Q: Which two proteins are involved?

A: The target is ribonuclease Z from Flavobacteriia, possibly just one domain of it: MISEQHDNYTLLKDEKDDIQDFASFLSRIYDQFKGKNLIVDLLKYEEASLMDLISFLELSNKHRATKQSFVLVNTALSRDEIPDELLVVPTVHEATDVISMEDMERELGF

The starting design is an 86-residue minibinder: MSSSSSSARERHAQQSFQAVLALLSDEGFDPAEIYKEALQAIASASADEIRAFEKELEKYFAGRYAYRFLFGRLMKRLRKKAKKLQ

Folding the sequences together gives this model.
Amino acid sequence: MISEQHDNYTLLKDEKDDIQDFASFLSRIYDQFKGKNLIVDLLKYEEASLMDLISFLELSNKHRATKQSFVLVNTALSRDEIPDELLVVPTVHEATDVISMEDMERELGF
Amino acid sequence: MSSSSSSARERHAQQSFQAVLALLSDEGFDPAEIYKEALQAIASASADEIRAFEKELEKYFAGRYAYRFLFGRLMKRLRKKAKKLQ
Repeated sequence: MISEQHDNYTLLKDEKDDIQDFASFLSRIYDQFKGKNLIVDLLKYEEASLMDLISFLELSNKHRATKQSFVLVNTALSRDEIPDELLVVPTVHEATDVISMEDMERELGF
Repeated sequence: MSSSSSSARERHAQQSFQAVLALLSDEGFDPAEIYKEALQAIASASADEIRAFEKELEKYFAGRYAYRFLFGRLMKRLRKKAKKLQ
């Protein structure tokens, strides 16, 4: 796994080819990403299924409960196919904009 | 249908929504700044203002694909407020 530190987020990329193994691995080592917003770059998984993306949902809920953003980056599915609880955007740039918006929501008490 | 008379509160919310639409027209807009302005306007908006703003957002984003996440977040907040005002 590749981990890139940025000012207000950590970008995570898989080095292997199994998206559900990546979700399981990230869950096992999750504690080291405390205190930062997370972007999980899944762009290489161009044919990801709904069940593949949902494998990140428990971790997403856990991370978001600590008032941190958790955003997947993937293009395989349309927004209508994905549960509202799981935040999936088509580019890393859009993920950073979503993080900015969520930080604003938290600041304003939404 | 009778037109509702404007109140100071209703005029402020509508003015804020017009400011959001103007900011969306700026090609260098900051999504977080726009979202902040919209959230503040939604907090004080009437049901009629919410419906009007939903229509304007749908119109603005109908031919645009940039920042669709902003549109989705705004619509979610507007629908939540409309449900609360029922």

Q: What is the site like?

A: It is a mostly helical stretch at the target's C-terminal end. Acidic Glu94, Asp97, Glu102, Glu105 and Glu107 lie among Val98, Ser100, Met101, Met104 and Leu108, with Phe110 in the loop beyond. All structures and binding effects here are computed rather than measured, and may be mistaken.

Q: What does F69Y+R73E do?

A: Phe69 and Arg73 sit in binder helix 4, with no contacts to assign because the starting design has no reliable placement on the target. The mutant is predicted to diminish binding. It also lacks a settled position. An extra negative charge may suit this acidic site poorly, but no contacts are available to support that.

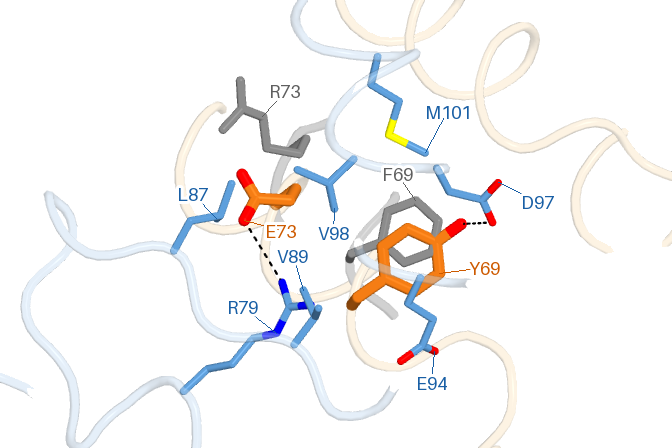
F69Y+R73E, with old side chains gray, new ones orange and target residues blue, including Glu94, Asp97, Val98 and Met101. Each close-up shows one of several predicted models, with close polar atoms joined by dashes; the description keeps to bonds found in a majority of the models.

Q: And Y67H+R77F?

A: Binder Tyr67 is in a loop and Arg77 in helix 4, neither with known partners. This pair is predicted to be damaging. The binder's position stays uncertain, so the structure offers no explanation.

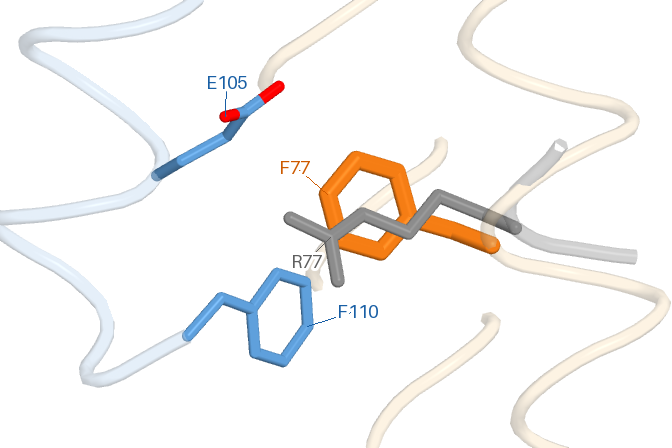
R77F, shown with target Glu105 and Phe110.

Q: How does L39I+L70Q fare?

A: It changes leucines in binder helices 2 and 4, again without established contacts. The replacements are predicted to diminish binding, and no dependable arrangement emerges. Glutamine gives up nonpolar surface and isoleucine is less comfortable in a helix, though either cause is a guess.

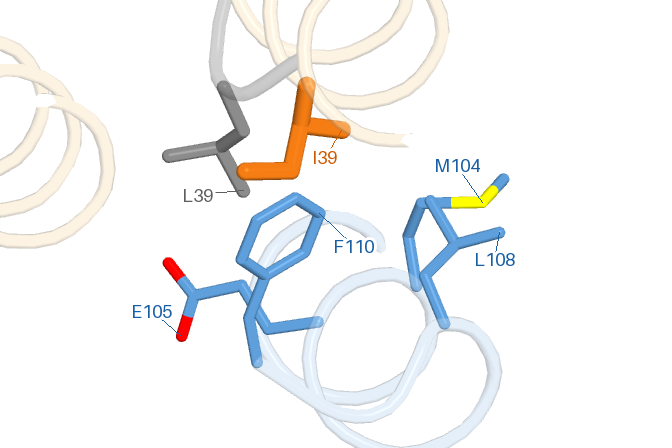
L39I, shown with target Met104, Glu105, Leu108 and Phe110.

Q: What about F69V+R77V?

A: Phe69 and Arg77, whose partners are still undefined, both become valine. The mutant is predicted to boost binding and becomes the current lead. The binder now has a well-defined position, with Val69 against target Glu94 and Val77 against Glu105 and Phe110. Compact nonpolar side chains may let helix 4 settle closer, although neither replacement can be credited alone.

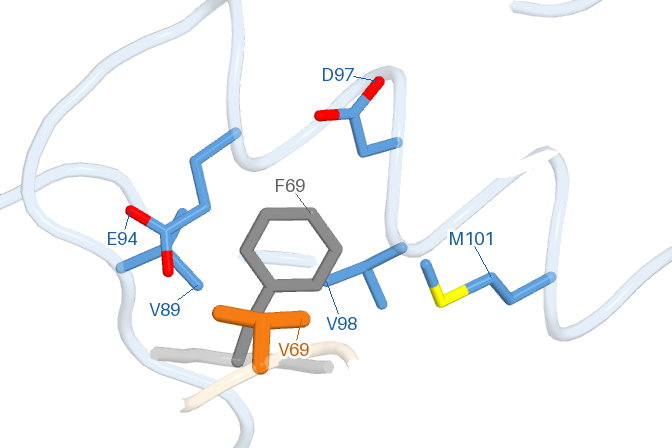
F69V, shown with target Val89, Glu94, Asp97, Val98 and Met101.

Q: What happens with L39A+R73K?

A: In the current lead, Leu39 nestles among target Met104, Glu105, Leu108 and Phe110. Arg73 lies against Met101 and Glu102 and forms salt bridges to Glu102 and Glu105. The pair is predicted to be highly damaging, and the defined placement is lost. Lysine keeps the charge, whereas alanine removes most of a nonpolar side chain, so a gap at position 39 is the likelier cause.

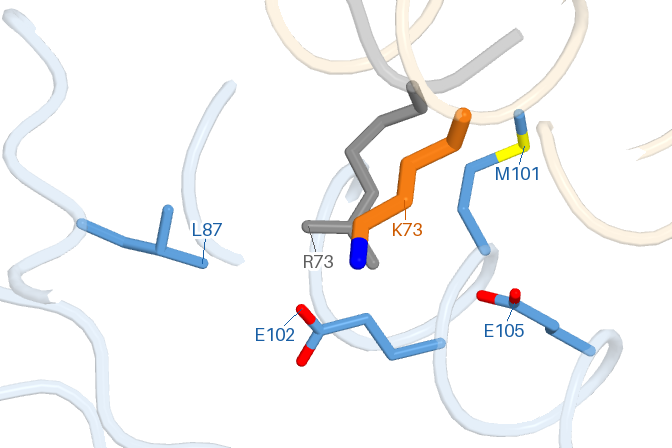
R73K, shown with target Leu87, Met101, Glu102 and Glu105.

Q: And Y35W+R68N?

A: Binder Tyr35, in helix 2, rests on target Met101 and Met104 and both touches and hydrogen-bonds to Glu105. Arg68 only grazes Pro90 and Glu94. This mutant is predicted to diminish binding sharply, and it has no trustworthy position. Tryptophan is bulkier and lacks tyrosine's hydroxyl, which may spoil a close fit, though losing Arg68's charge could also matter.

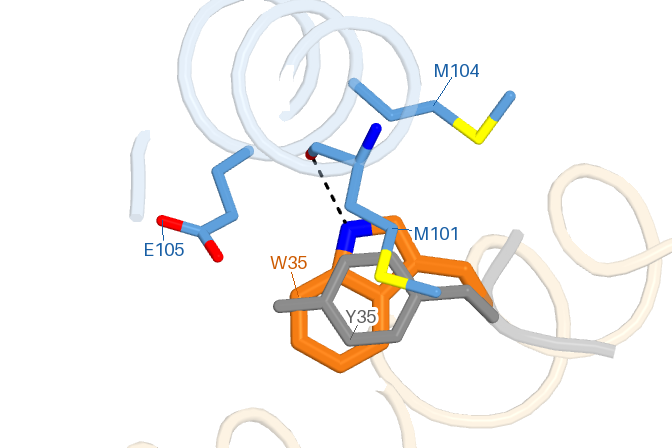
Y35W, shown with target Met101, Met104 and Glu105.

Q: What comes of L39K+A43S?

A: Leu39 occupies the largely nonpolar patch between target Met104 and Phe110, and Ala43, a turn further along the binder helix, also touches Phe110. Together the replacements are predicted to be severely damaging. The binder no longer docks consistently. Both add polarity against oily side chains, and the nearby acids apparently do not make up for that.

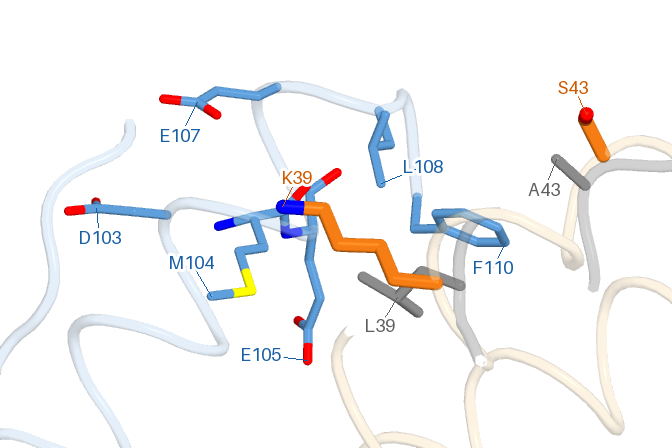
L39K+A43S laid onto the earlier design's pose, with target Met104, Glu105, Leu108 and Phe110 among the residues drawn.

Q: How about L39Y+R73F?

A: Aromatic rings replace Leu39, next to target Leu108 and Phe110, and Arg73, which bridges Glu102 and Glu105. The mutant is predicted to diminish binding greatly. Its placement becomes uncertain. The rigid rings may crowd the interface, and phenylalanine offers the glutamates no polar partner.

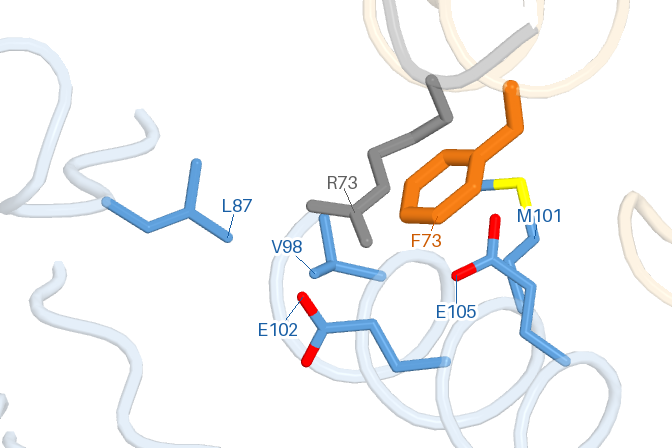
R73F, shown with target Val98, Met101, Glu102 and Glu105.

Q: What does Y35I+V77K do?

A: Binder Tyr35 spans the target's Met101 and Met104 and hydrogen-bonds to Glu105, while Val77 meets Glu105 and Phe110. This combination is predicted to be very damaging, leaving no reliable complex. Isoleucine has neither tyrosine's reach nor its hydroxyl, and lysine brings a charge toward Phe110, so either could be responsible.

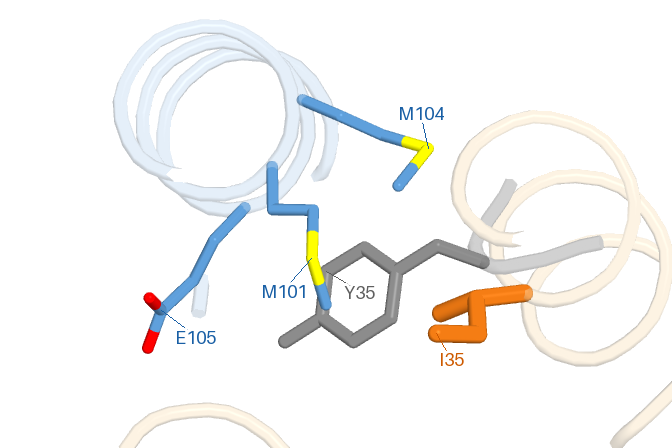
Y35I, shown with target Met101, Met104 and Glu105.

Q: And K36R+G72D?

A: Lys36, in binder helix 2, only brushes target Met104, and Gly72, in helix 4, has no lasting contact. The pair is predicted to be advantageous, making this mutant the current lead. Arg36 lies along Met104 and forms a salt bridge with Glu107, while Asp72 pairs with the target's Arg79. Each new side chain finds an opposite charge, so both may contribute.

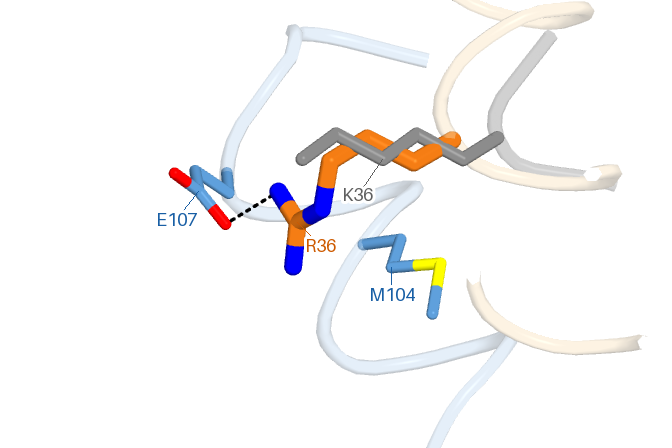
K36R, shown with target Met104 and Glu107.

Q: What about Y35E+R36K?

A: These replace Tyr35, with its contacts to both methionines and Glu105, and Arg36, which holds Met104 and Glu107. The mutant is predicted to diminish binding steeply, and no firm placement survives. An earlier lead docked with Lys36, so suspicion falls mainly on Glu35, which removes the ring and brings a negative charge toward target Glu105.

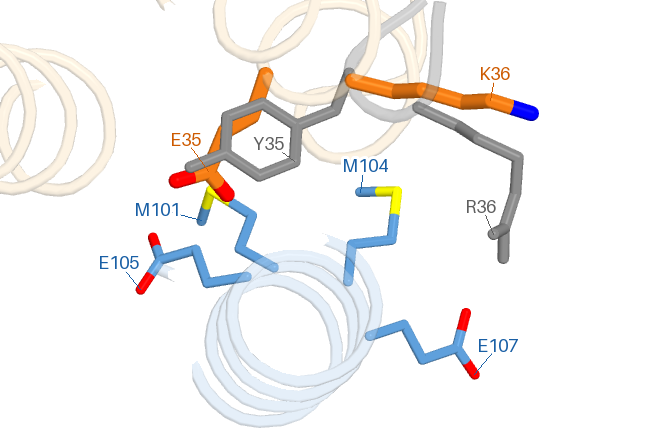
Y35E+R36K, shown with target Met101, Met104, Glu105 and Glu107.

Q: How does R73Q+V77L fare?

A: Binder Arg73 touches target Met101 and pairs with Glu102 and Glu105, and Val77 now contacts only Phe110. The replacements are predicted to be tolerated, with about the same outcome, so the current lead stays.

Gln73 gives up the salt bridges but rests on Val98 and Met101, and Leu77 keeps the Phe110 contact. Elsewhere, binder Tyr67 gains contact with Glu94 and a hydrogen bond to Asp97, and Val69 reaches Val89. These gains may offset the loss, which suggests that Arg73's charge is not indispensable.

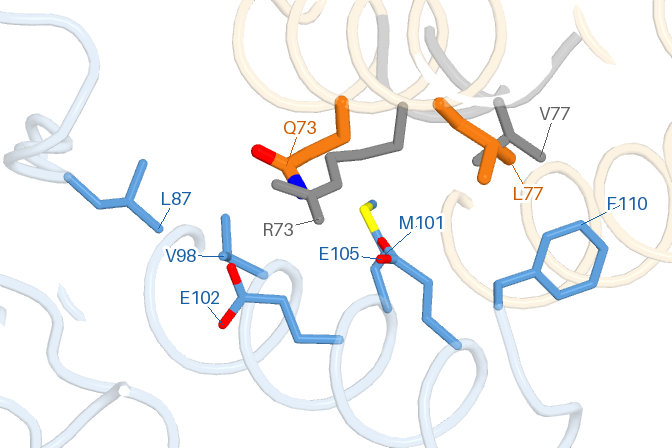
R73Q+V77L, shown with target Val98, Met101, Glu102, Glu105 and Phe110.

Q: What happens with R36I+L70W?

A: Arg36 links to target Met104 and Glu107, and Leu70, in binder helix 4, leans on Met101. This mutant is predicted to be damaging.

Ile36 touches Ser100 and Met104 but cannot form the salt bridge, and Trp70 finds no stable partner. Binder Ala32 gains contact with Asp97, but Asp30 also comes close to that like charge. The Leu39 contact with Leu108, the Val69 contact with Glu94 and the Asp72 bridge to Arg79 all disappear. The spread of changes suggests that the binder shifts, perhaps to accommodate tryptophan.

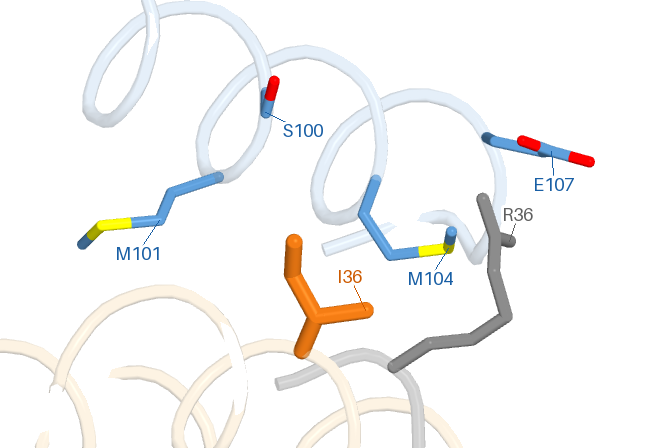
R36I, shown with target Ser100, Met101, Met104 and Glu107.

Q: And Q15K+A32F?

A: Gln15, in binder helix 1, has no regular contact with the target, and Ala32, in helix 2, just reaches Met104. The mutant is predicted to boost binding and takes over as the current lead.

Phe32 spreads across Asp97, Ser100, Met101 and Met104, and binder Tyr67 gains a hydrogen bond to Asp97. Lys15 makes no steady contact. The ring probably helps by covering surface that alanine leaves open, although lysine's charge could also help near an acidic target.

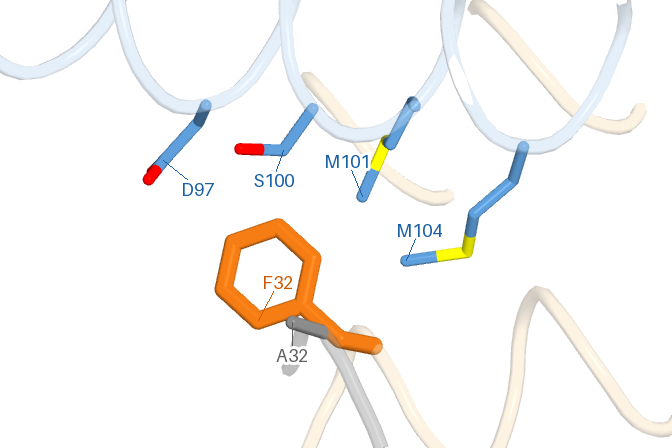
A32F, shown with target Asp97, Ser100, Met101 and Met104.

Q: What does P31Q+Y65P do?

A: Pro31, in binder helix 2, makes only glancing contact with target Met101, and Tyr65, in a loop, has no consistent partner. The pair is predicted to be advantageous, and this mutant is now the current lead.

Gln31 lies against Met101 and hydrogen-bonds to Asp97, while Pro65 stays clear of the target. Tyr67 loses its bond to Asp97, and Asp72 its bridge to Arg79, so neither seems essential. Glutamine plausibly suits this spot by serving both a nonpolar and an acidic neighbor, though proline may also help by stiffening the loop.

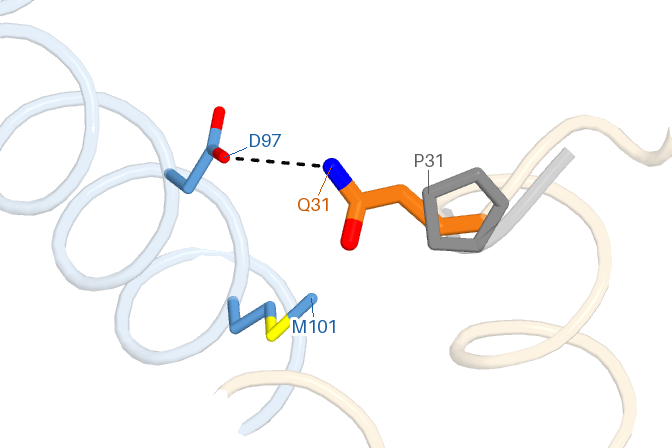
P31Q, shown with target Asp97 and Met101.

Q: How about S44D+E54A?

A: Ser44, in binder helix 2, and Glu54, in helix 3, both lack steady target contacts. The replacements are predicted to be tolerated, making essentially no difference, and the current lead is kept. Asp44 and Ala54 also stay off the interface and leave the net charge unchanged, which probably explains the result.

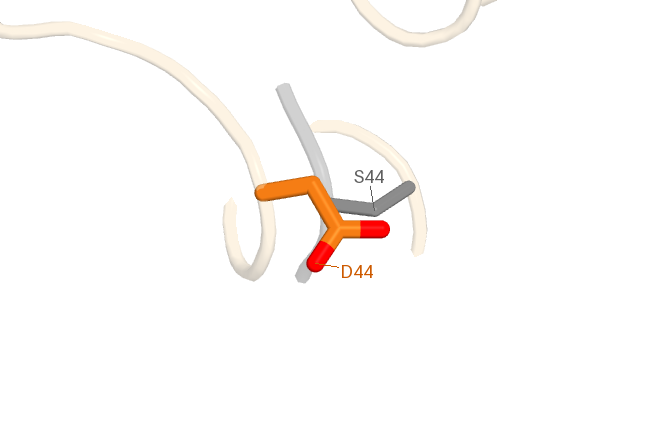
S44D, with no target residue close enough to be drawn.

Q: Which design is best overall?

A: It carries Q15K+P31Q+A32F+K36R+Y65P+F69V+G72D+R77V. It is predicted to bind far better than the start, with a confidently modelled interface made by helices 2 and 4. Its sequence is: MSSSSSSARERHAQKSFQAVLALLSDEGFDQFEIYREALQAIASASADEIRAFEKELEKYFAGRPAYRVLFDRLMKVLRKKAKKLQ

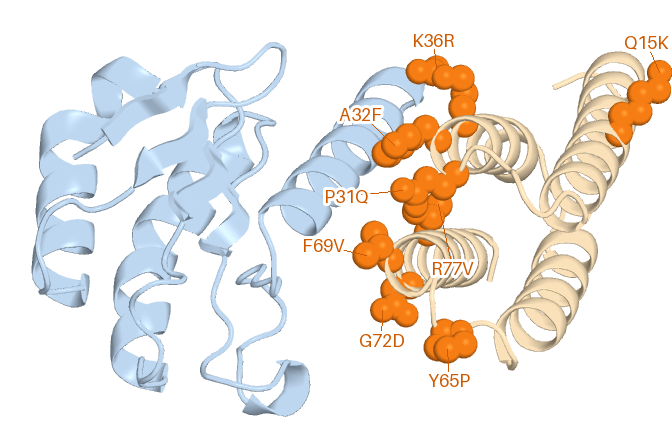
The whole final complex, with the target pale blue, the binder pale orange and side chains that differ from the start as orange spheres.

Q: What does this target want from a binder?

A: The predictions favor nonpolar cover over target Met101, Met104, Leu108 and Phe110, with polar partners for the surrounding acids. On binder helix 2, that means aromatic Phe32 and Tyr35 over the methionines, with Tyr35 also bonding to Glu105. Leu39 fills the patch beside Leu108 and, with Ile42 and Ala43, covers Phe110. At the edges, Gln31 bonds to Asp97 and Arg36 pairs with Glu107.

On helix 4, they favor modest aliphatic side chains: Val69 and Leu70 against Met101, and valine or leucine at 77 against Phe110. Position 73 suits a long polar side chain, with arginine pairing with Glu102 and Glu105, and glutamine tolerated alongside Leu77.

They argue against replacing Tyr35 or Leu39, against large rings at 69, 70, 73 or 77, and against charges on the Phe110 patch or acids facing the target's glutamates. Because every mutant changes two residues, these preferences for individual positions remain inferences.